Client: The target is the DUF3303 domain-containing protein from Actinomycetes.
Target sequence: MRVCLKVQIPVEAGNKAIMEGGMPKQLKSAMDELKPEAVYFFPQDGMRSMMFFFDLKNTASIPTLVEPLFEGLNAKVDITPAMNFDDLMSGMKTLQNHR
Starting nanobody: QVQLVESGGGPVEAGGSLRLSCAASGRTDSNFGMAWFRQAPGKEREFLSVLWWKSGSTSIADSVKGRFTMSRDPAKITVYLQMNGLKPEDTAVYYCAAARYVRDGKYPDDLFEVDWGQGTQVTVSS

Co-folded model of the target and the binder:
């Protein structure tokens, strides 16, 4: 299932992680493990923020994915279902057929 | 690589002040920022402050805000940590770190290289 993992890192935790070299390693680990179809970085809510769009195979993998972010970065983490354009069009076709 | 030499540590009585210095040499033209950390025996390394080199802006950890301040001498690529109102719990080895840009990396984790000094001991007696 395609999801968006949004991670927001408090300023102090992010500053520490940059200066320890830990944040680049955590980002590399996430990129390698998730194999996301898209990654975006942006400032939001006064925090360094990022979004990973990827295929979540099994919800049982969520703790392994998010607990290091909570523990290592004191991060705010959101996971939500996401649609690309093809997903949306496929859903709209199904909706049309259901009427 | 960036070479970092900390100085200014030593014994001090509680309530006293110290000014630590960290001089950078080597590949300093790509300096992104410099930071102070400390590590007490048996404890994890603690982040204290960062100075972002281009702007000169600083950020101080909440645990020492109001007592510690960070500054720089831009002509010498040197940063300082002014420590006031020292307490026995401030006893630690104090480390300087410098992050520089690395332009030849393939992944986001190759954007910075961080170098560390050897550390300087601060001992606060009661």
């Amino acid at each position: 299932m395609r999801v968006c993992l949004k991670v927001q890192i408090p300023v102090e935790a992010g500053n520490k992680a940059i200066m320890e070299g830990g944040m680049p390693k955590q980002l590399k680990s996430a990129m390698d493990e998730l194999k996301p179809e898209a990654v975006y970085f942006f400032p939001q809510d006064g925090m360094r923020s990022m979004m990973f769009f990827f295929d979540l195979k099994n919800t049982a993998s969520i703790p392994t994915l998010v607990e290091p972010l909570f523990e290592g970065l004191n991060a705010k983490v959101d996971i939500t279902p996401a649609m690309n354009f093809d997903d949306l069009m496929s859903g709209m076709k199904t909706l049309q057929n259901h009427r | 690589q960036v070479q970092l030499v900390e100085s200014g540590g030593g014994p001090v009585e509680a309530g006293g002040s110290l000014r630590l210095s960290c001089a950078a040499s080597g590949r300093t033209d790509s300096n992104f920022g410099m930071a102070w950390f400390r590590q007490a025996p048996g404890k994890e390394r603690e982040f204290l402050s960062v100075l972002w080199w281009k702007s000169g802006s600083t950020s101080i950890a909440d645990s020492v805000k109001g007592r510690f301040t960070m500054s720089r001498d831009p002509a010498k690529i040197t940063v300082y940590l002014q420590m006031n109102g020292l307490k026995p719990e401030d006893t630690a080895v104090y480390y300087c770190a410098a992050a520089r840009y690395v332009r030849d990396g393939k992944y986001p984790d190759d954007l910075f290289e961080v170098d560390w000094g050897q550390g300087t001991q601060v001992t606060v007696s009661s």
Poses and verdicts alike are computed: a structure prediction model's view of the interface, not a laboratory measurement, sorts better from worse. The first variant carries Phe32Tyr, in CDR1. What does it do?

Consultant: The replacement is predicted to be harmless, leaving binding about where it was. Phe32 of the binder has no lasting contact with the target in the parent, while Tyr32 rests against the target's Ile18. Both side chains are large and aromatic, which may be why so little changes. The parent keeps Phe32.

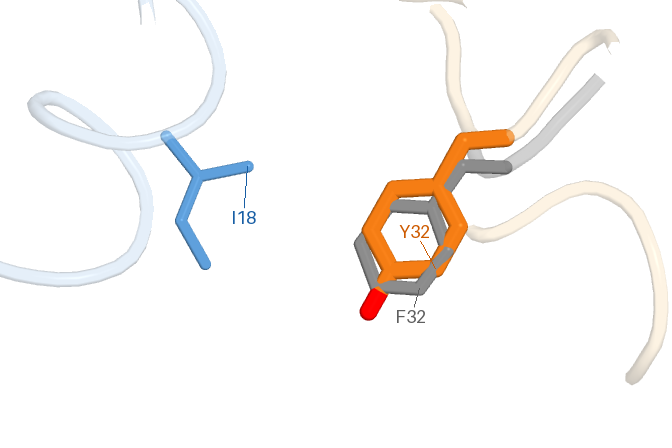
Phe32Tyr in close-up, with the old side chain gray, the new one orange and the target's Ile18 blue. The close-ups each come from a single predicted structure, whose polar contacts are dashed; the text counts only contacts that most of the models share.

Client: Next is Phe112Asp, in CDR3, as the only replacement.

Consultant: It is predicted to be strongly harmful. The model no longer settles on a trustworthy pose, so there are no new contacts to read. Phe112 makes no steady contact with the target in the parent, so the contacts don't explain the loss. Phe112 stays.

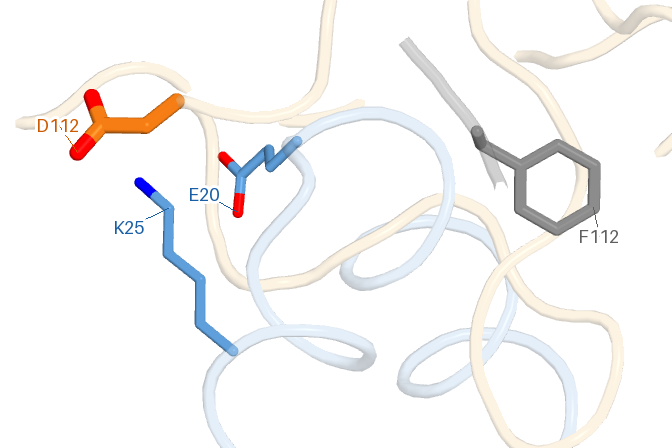
Phe112Asp laid onto the earlier design's pose, with the target's Glu20 and Lys25.

Client: And a variant with three CDR3 replacements together, Ala99Arg, Val102Asp and Lys106Arg?

Consultant: A large predicted loss, again with no reliable pose. In the parent, Ala99 sits against the target's Met19, whereas Val102 and Lys106 have no steady partner. A long, charged Arg99 may suit the space beside nonpolar Met19 poorly, but the three changes arrive together and none can be blamed alone. The parent is unchanged.

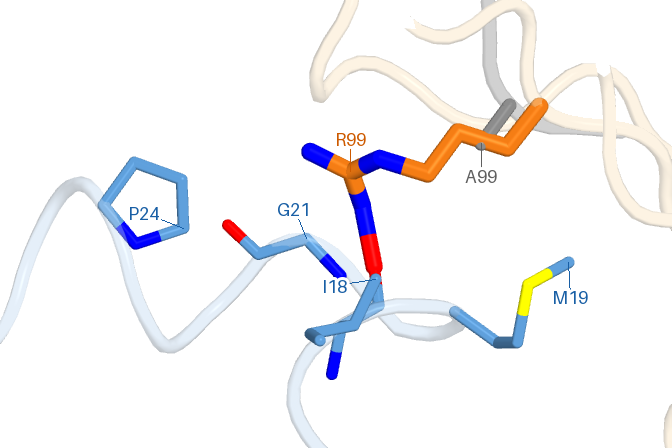
Ala99Arg, with the target's Ile18, Met19, Gly21 and Pro24.

Client: Then take Lys106Arg by itself.

Consultant: Alone, it is predicted to be harmless. Neither Lys106 nor Arg106 holds a steady contact with the target, and the positive charge is preserved, so little change is unsurprising. Lys106Arg therefore seems unlikely to account for the previous variant's loss on its own. It is not carried forward.

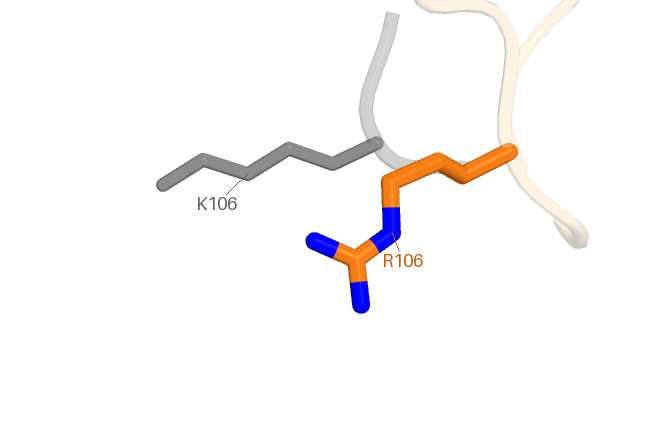
Lys106Arg, with no target residue close enough to be drawn.

Client: What about Ala97Ile with Val114Gly, both in CDR3?

Consultant: This pair is predicted to bind far worse, and the pose is lost. In the parent, Ala97 only grazes the target's Met19, while Val114 lies firmly against it. Gly114 has no side chain to offer that nonpolar neighbor, a plausible part of the problem, though the bulkier Ile97 could matter too. Both positions stay as they were.

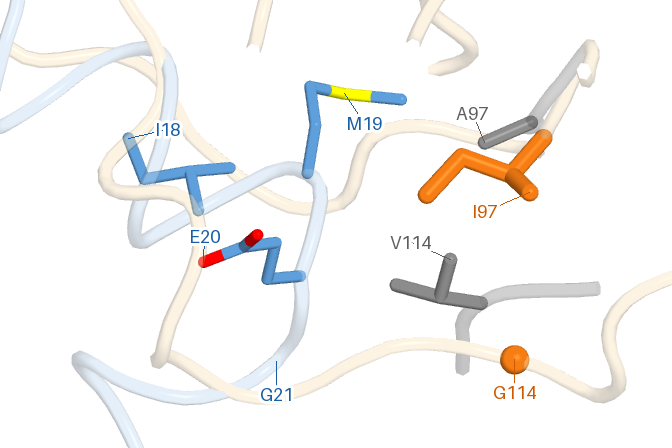
Val114Gly and Ala97Ile laid onto the earlier design's pose, with the target's Ile18, Met19, Glu20 and Gly21.

Client: Now Ser59Phe in CDR2, together with Ala99Asn and Asp110Gly in CDR3.

Consultant: The trio is predicted to be helpful, and it becomes the new parent. Ser59 hardly reaches the target's Asn15; Phe59 instead covers Val11 and Glu12. Asn99 keeps the contact with Met19 that Ala99 had, and position 110 has no steady contact before or after. Trp52 gives up its contact with Asn15. The large aromatic surface gained at 59 may contribute, but the three replacements are not separated.

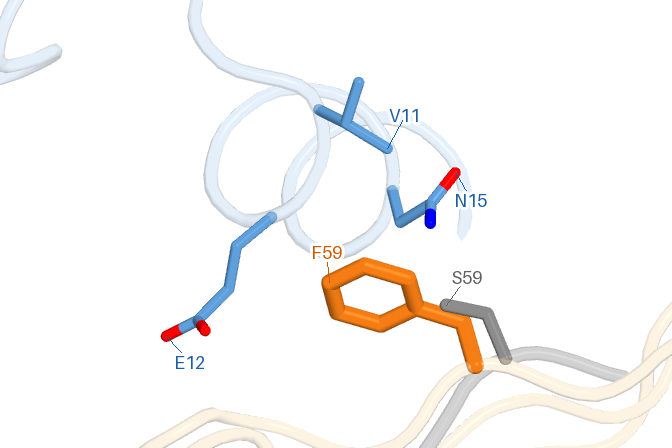
Ser59Phe, with the target's Val11, Glu12 and Asn15.

Client: On that parent, Phe59Ser returns CDR2 to its earlier residue, alongside Arg103Pro and Val114Arg in CDR3.

Consultant: Binding is predicted to be far worse, with no dependable pose. The parent has Phe59 on the target's Val11 and Glu12, and Val114 on Met19 and Glu20; Arg103 has no steady contact. The variant gives up the aromatic group at 59 and puts a long, charged side chain where a compact nonpolar one sat, either of which could hurt. The parent retains all three residues.

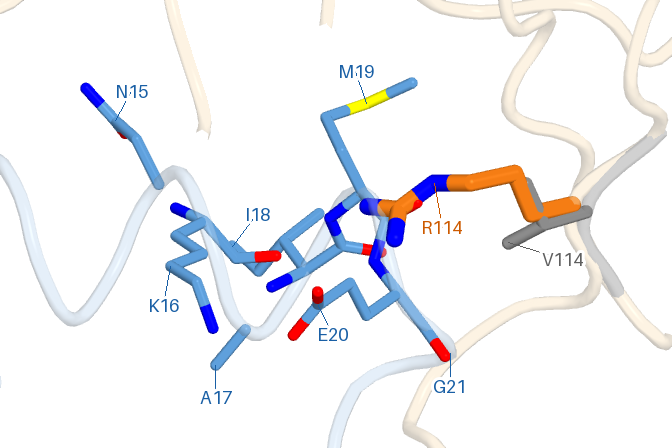
Val114Arg laid onto the earlier design's pose, with the target's Asn15, Lys16, Ala17, Ile18, Met19, Glu20 and Gly21.

Client: Phe112Asp comes back, alone, in the present parent.

Consultant: This time it is predicted to be helpful, and Asp112 is carried forward. Phe112 has no steady contact in this parent either, and Asp112 just touches the target's Pro24. So slight a contact doesn't explain the gain. What differs from the first attempt is the background, Phe59, Asn99 and Gly110, so the value of Asp112 seems to depend on its surroundings.

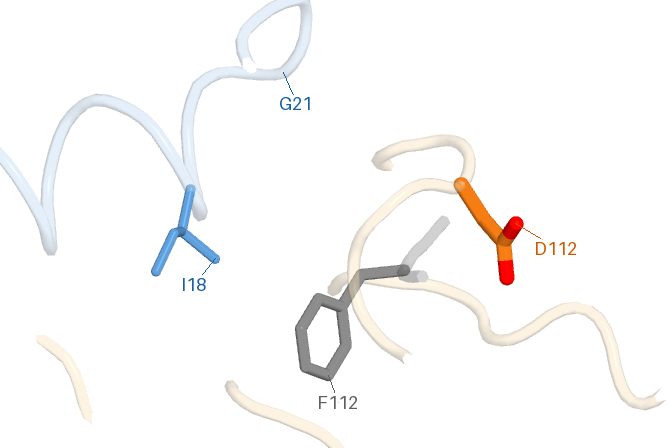
Phe112Asp in the later parent, with the target's Ile18 and Gly21.

Client: In CDR1, Gly33Val, on its own.

Consultant: A large predicted loss, even though the replacement adds a contact. Gly33 only brushes the target's Met19, and Val33 sits snugly on it, but the binder's Trp52 loses its own hold on Met19. The added bulk at 33 may come at the expense of that broader aromatic contact. Gly33 stays.

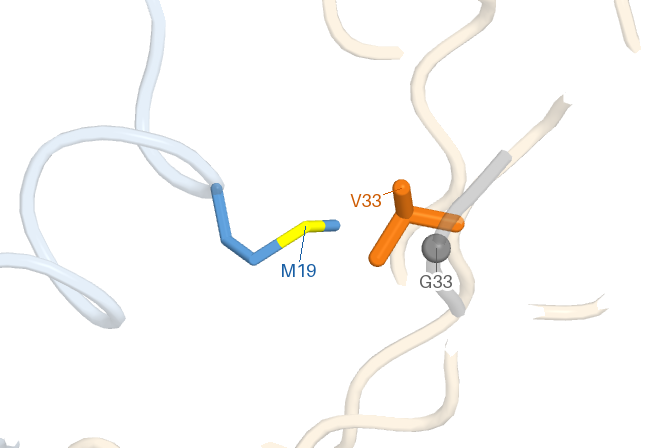
Gly33Val, with the target's Met19.

Client: Next, Met34Leu in CDR1, Phe59Gly in CDR2 and Leu111Ile in CDR3, all at once.

Consultant: The combination is predicted to be strongly harmful, and no credible pose remains. In the parent, Met34 lightly meets the target's Met19, Phe59 covers Val11 and Glu12, and Leu111 lies on Pro24. Gly59 removes a whole aromatic side chain, perhaps the most drastic of the changes, yet the variant cannot show which one matters. None is kept.

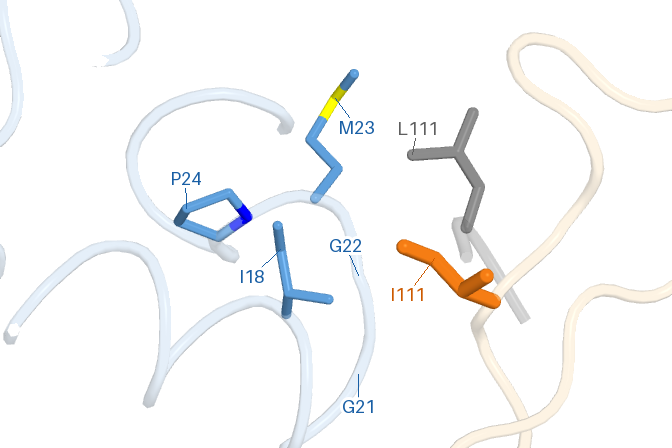
Leu111Ile, with the target's Ile18, Gly21, Gly22, Met23 and Pro24.

Client: Asn99Tyr in CDR3, with nothing else changed?

Consultant: It is predicted to bind far worse, so this position is sensitive by itself. Asn99 rests on the target's Met19 in the parent; with Tyr99 the model finds no pose it can support. Tyr is much larger than Asn, and the space may not accommodate it. Asn99 remains.

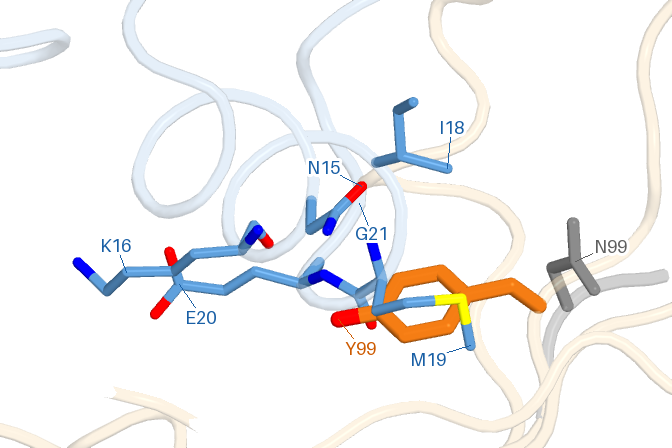
Asn99Tyr laid onto the earlier design's pose, with the target's Asn15, Lys16, Ile18, Met19, Glu20 and Gly21.

Client: Gly33Val again, now joined by Val50Arg in CDR2.

Consultant: Another large predicted loss, this time without a usable pose. The parent's Val50 nestles against the target's Asn15 and Met19, and Gly33 barely meets Met19. Gly33Val is already strongly harmful alone, so this result says little about Val50Arg, though a long positive side chain looks a poor substitute for compact Val. The parent stands.

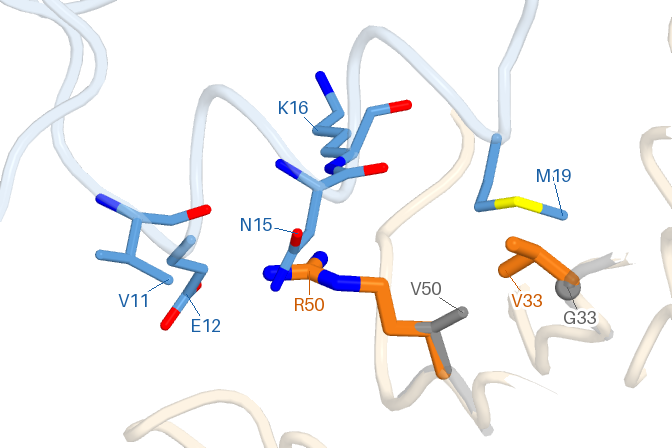
Val50Arg and Gly33Val laid onto the earlier design's pose, with the target's Val11, Glu12, Asn15, Lys16 and Met19.

Client: Three in CDR3: Asn99Trp, Gly110Thr and Val114Tyr.

Consultant: Together they are predicted to be strongly harmful, and the pose falls apart. In the parent, Asn99 contacts the target's Met19, Gly110 skims Pro24, and Val114 covers Met19, Glu20 and Gly21. Every replacement is bulkier than what it replaces, so crowding is a reasonable suspicion, with no way to divide the blame. All three original residues stay.

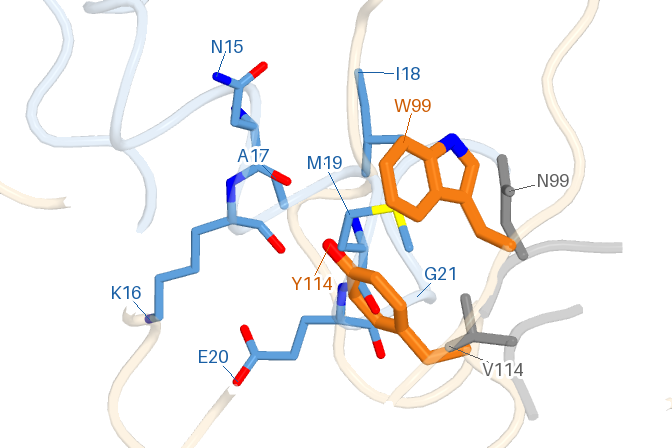
Val114Tyr and Asn99Trp laid onto the earlier design's pose, with the target's Asn15, Lys16, Ala17, Ile18, Met19, Glu20 and Gly21.

Client: Met34Lys in CDR1, Phe59Asn in CDR2 and Leu111Gly in CDR3?

Consultant: Binding is predicted to be much worse, again with no pose to rely on. The parent's contacts at risk are Met34 with the target's Met19, Phe59 with Val11 and Glu12, and Leu111 with Pro24. Each replacement takes away nonpolar surface, which may explain the loss as a whole but not the share of each. The parent is unaltered.

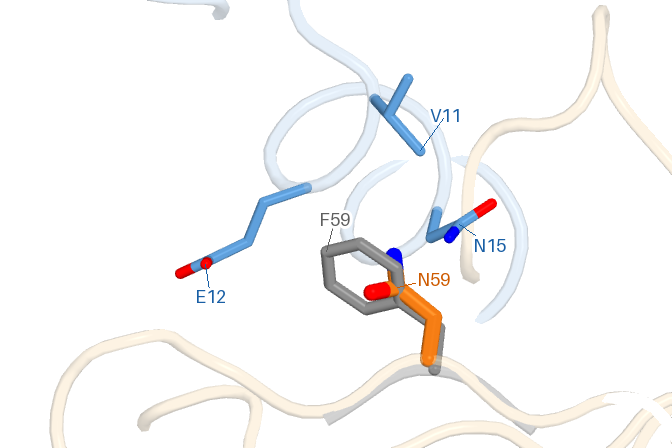
Phe59Asn laid onto the earlier design's pose, with the target's Val11, Glu12 and Asn15.

Client: And Asn99Gly with Leu111Ile, both in CDR3?

Consultant: The pair brings a large predicted loss, and the pose is no longer credible. Asn99 touches the target's Met19 in the parent, and Leu111 touches Pro24. Gly99 leaves no side chain to meet Met19, a possible cause, while Leu to Ile is a change of shape more than of character. Neither is isolated, and neither is adopted.

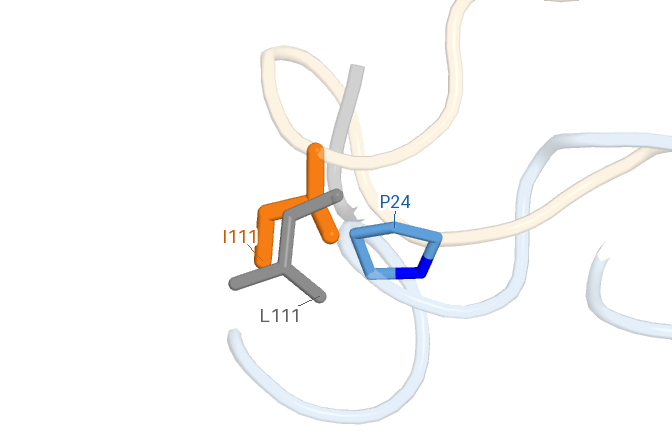
Leu111Ile laid onto the earlier design's pose, with the target's Pro24.

Client: Gly33Phe and Ala35Gly in CDR1, plus Asn99Val in CDR3.

Consultant: This variant is predicted to bind worse, though the pose survives. Phe33 gains the target's Ile18, and Val99 keeps the contact with Met19 that Asn99 has. Against that, Gly35 scarcely meets Met19, where Ala35 sits firmly, and Trp52 loses Met19 altogether. As with Val33, a larger residue at 33 may disturb Trp52, but the other replacements could contribute. The parent stays.

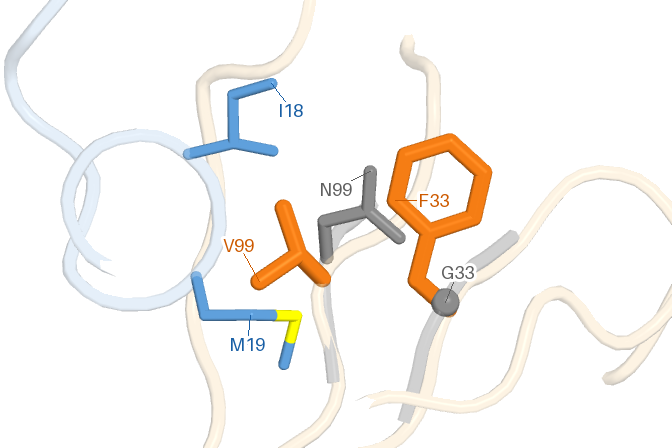
Asn99Val and Gly33Phe, with the target's Ile18 and Met19.

Client: Lys54Ser in CDR2 with Tyr101Trp in CDR3?

Consultant: The pair is predicted to be helpful, and both replacements are carried forward. Position 54 has no steady contact before or after. Tyr101 has none either, but Trp101 lightly touches the target's Pro24. Elsewhere, the side chain of Asp112 gains a hydrogen bond to the backbone of Gly22, while Val114 lets go of Met19. The new hydrogen bond may help offset that loss; the credit cannot be split between the two replacements.

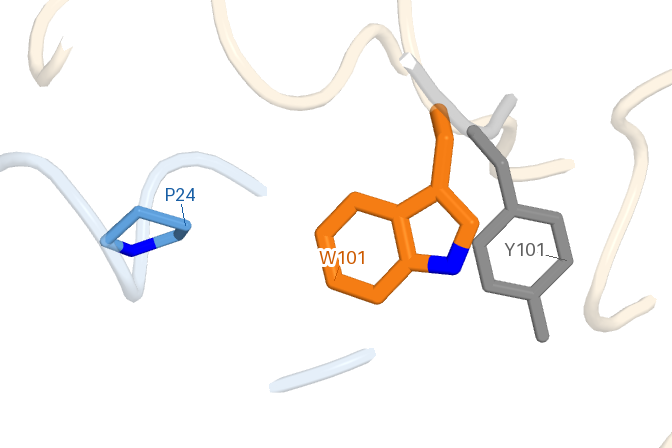
Tyr101Trp, with the target's Pro24.

Client: Which sequence is the overall best?

Consultant: It is this latest parent, which combines Ser59Phe, Ala99Asn, Asp110Gly, Phe112Asp, Lys54Ser and Tyr101Trp. It is predicted to bind far better than the starting nanobody, with a confidently modelled interface.
Final nanobody: QVQLVESGGGPVEAGGSLRLSCAASGRTDSNFGMAWFRQAPGKEREFLSVLWWSSGSTFIADSVKGRFTMSRDPAKITVYLQMNGLKPEDTAVYYCAANRWVRDGKYPDGLDEVDWGQGTQVTVSS

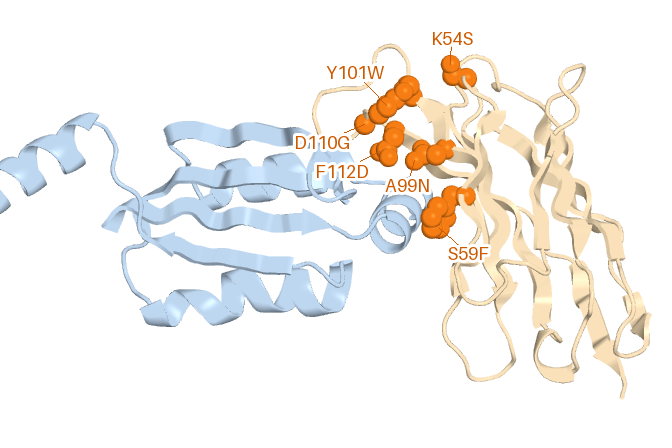
The whole final complex, target pale blue and binder pale orange, with the side chains that differ from the start as orange spheres.

Client: So what does this target want from a binder?

Consultant: The predictions favor a mostly nonpolar, closely fitted surface around the target's Met19. Ala35, Phe37, Val50, Trp52 and Asn99 of the binder all meet it. Position 33 should stay Gly: Val is strongly harmful alone, and Phe does poorly in company. Position 99 accepts Asn, but Tyr alone is strongly harmful, and Arg, Trp, Gly and Val all appear in losing combinations.

Around that center, a large aromatic at 59 suits Val11 and Glu12; Ser, Gly and Asn there occur only in losing combinations. Phe47 covers Glu12, Asn15 and Lys16. Leu111 on Pro24 and compact, nonpolar Val114 on Glu20 are best left alone, though their replacements were never tested singly. Aromatic residues at 32 look interchangeable, as do Lys and Arg at 106.

Charge needs placing with care. Asp109 lies against Lys25, where opposite charges should suit each other, and Asp112 bonds to the backbone of Gly22. Yet Asp112 is harmful in the starting design and helpful later, so a failed replacement may merit another look once its surroundings change. Asp62 hydrogen-bonds to Glu12 through its own backbone, but the two acidic side chains sit close, a possible weakness that no variant examines. The main things to avoid are bulk at 33, large aromatics at 99 and, more tentatively, long charged side chains at 50, 99 or 114.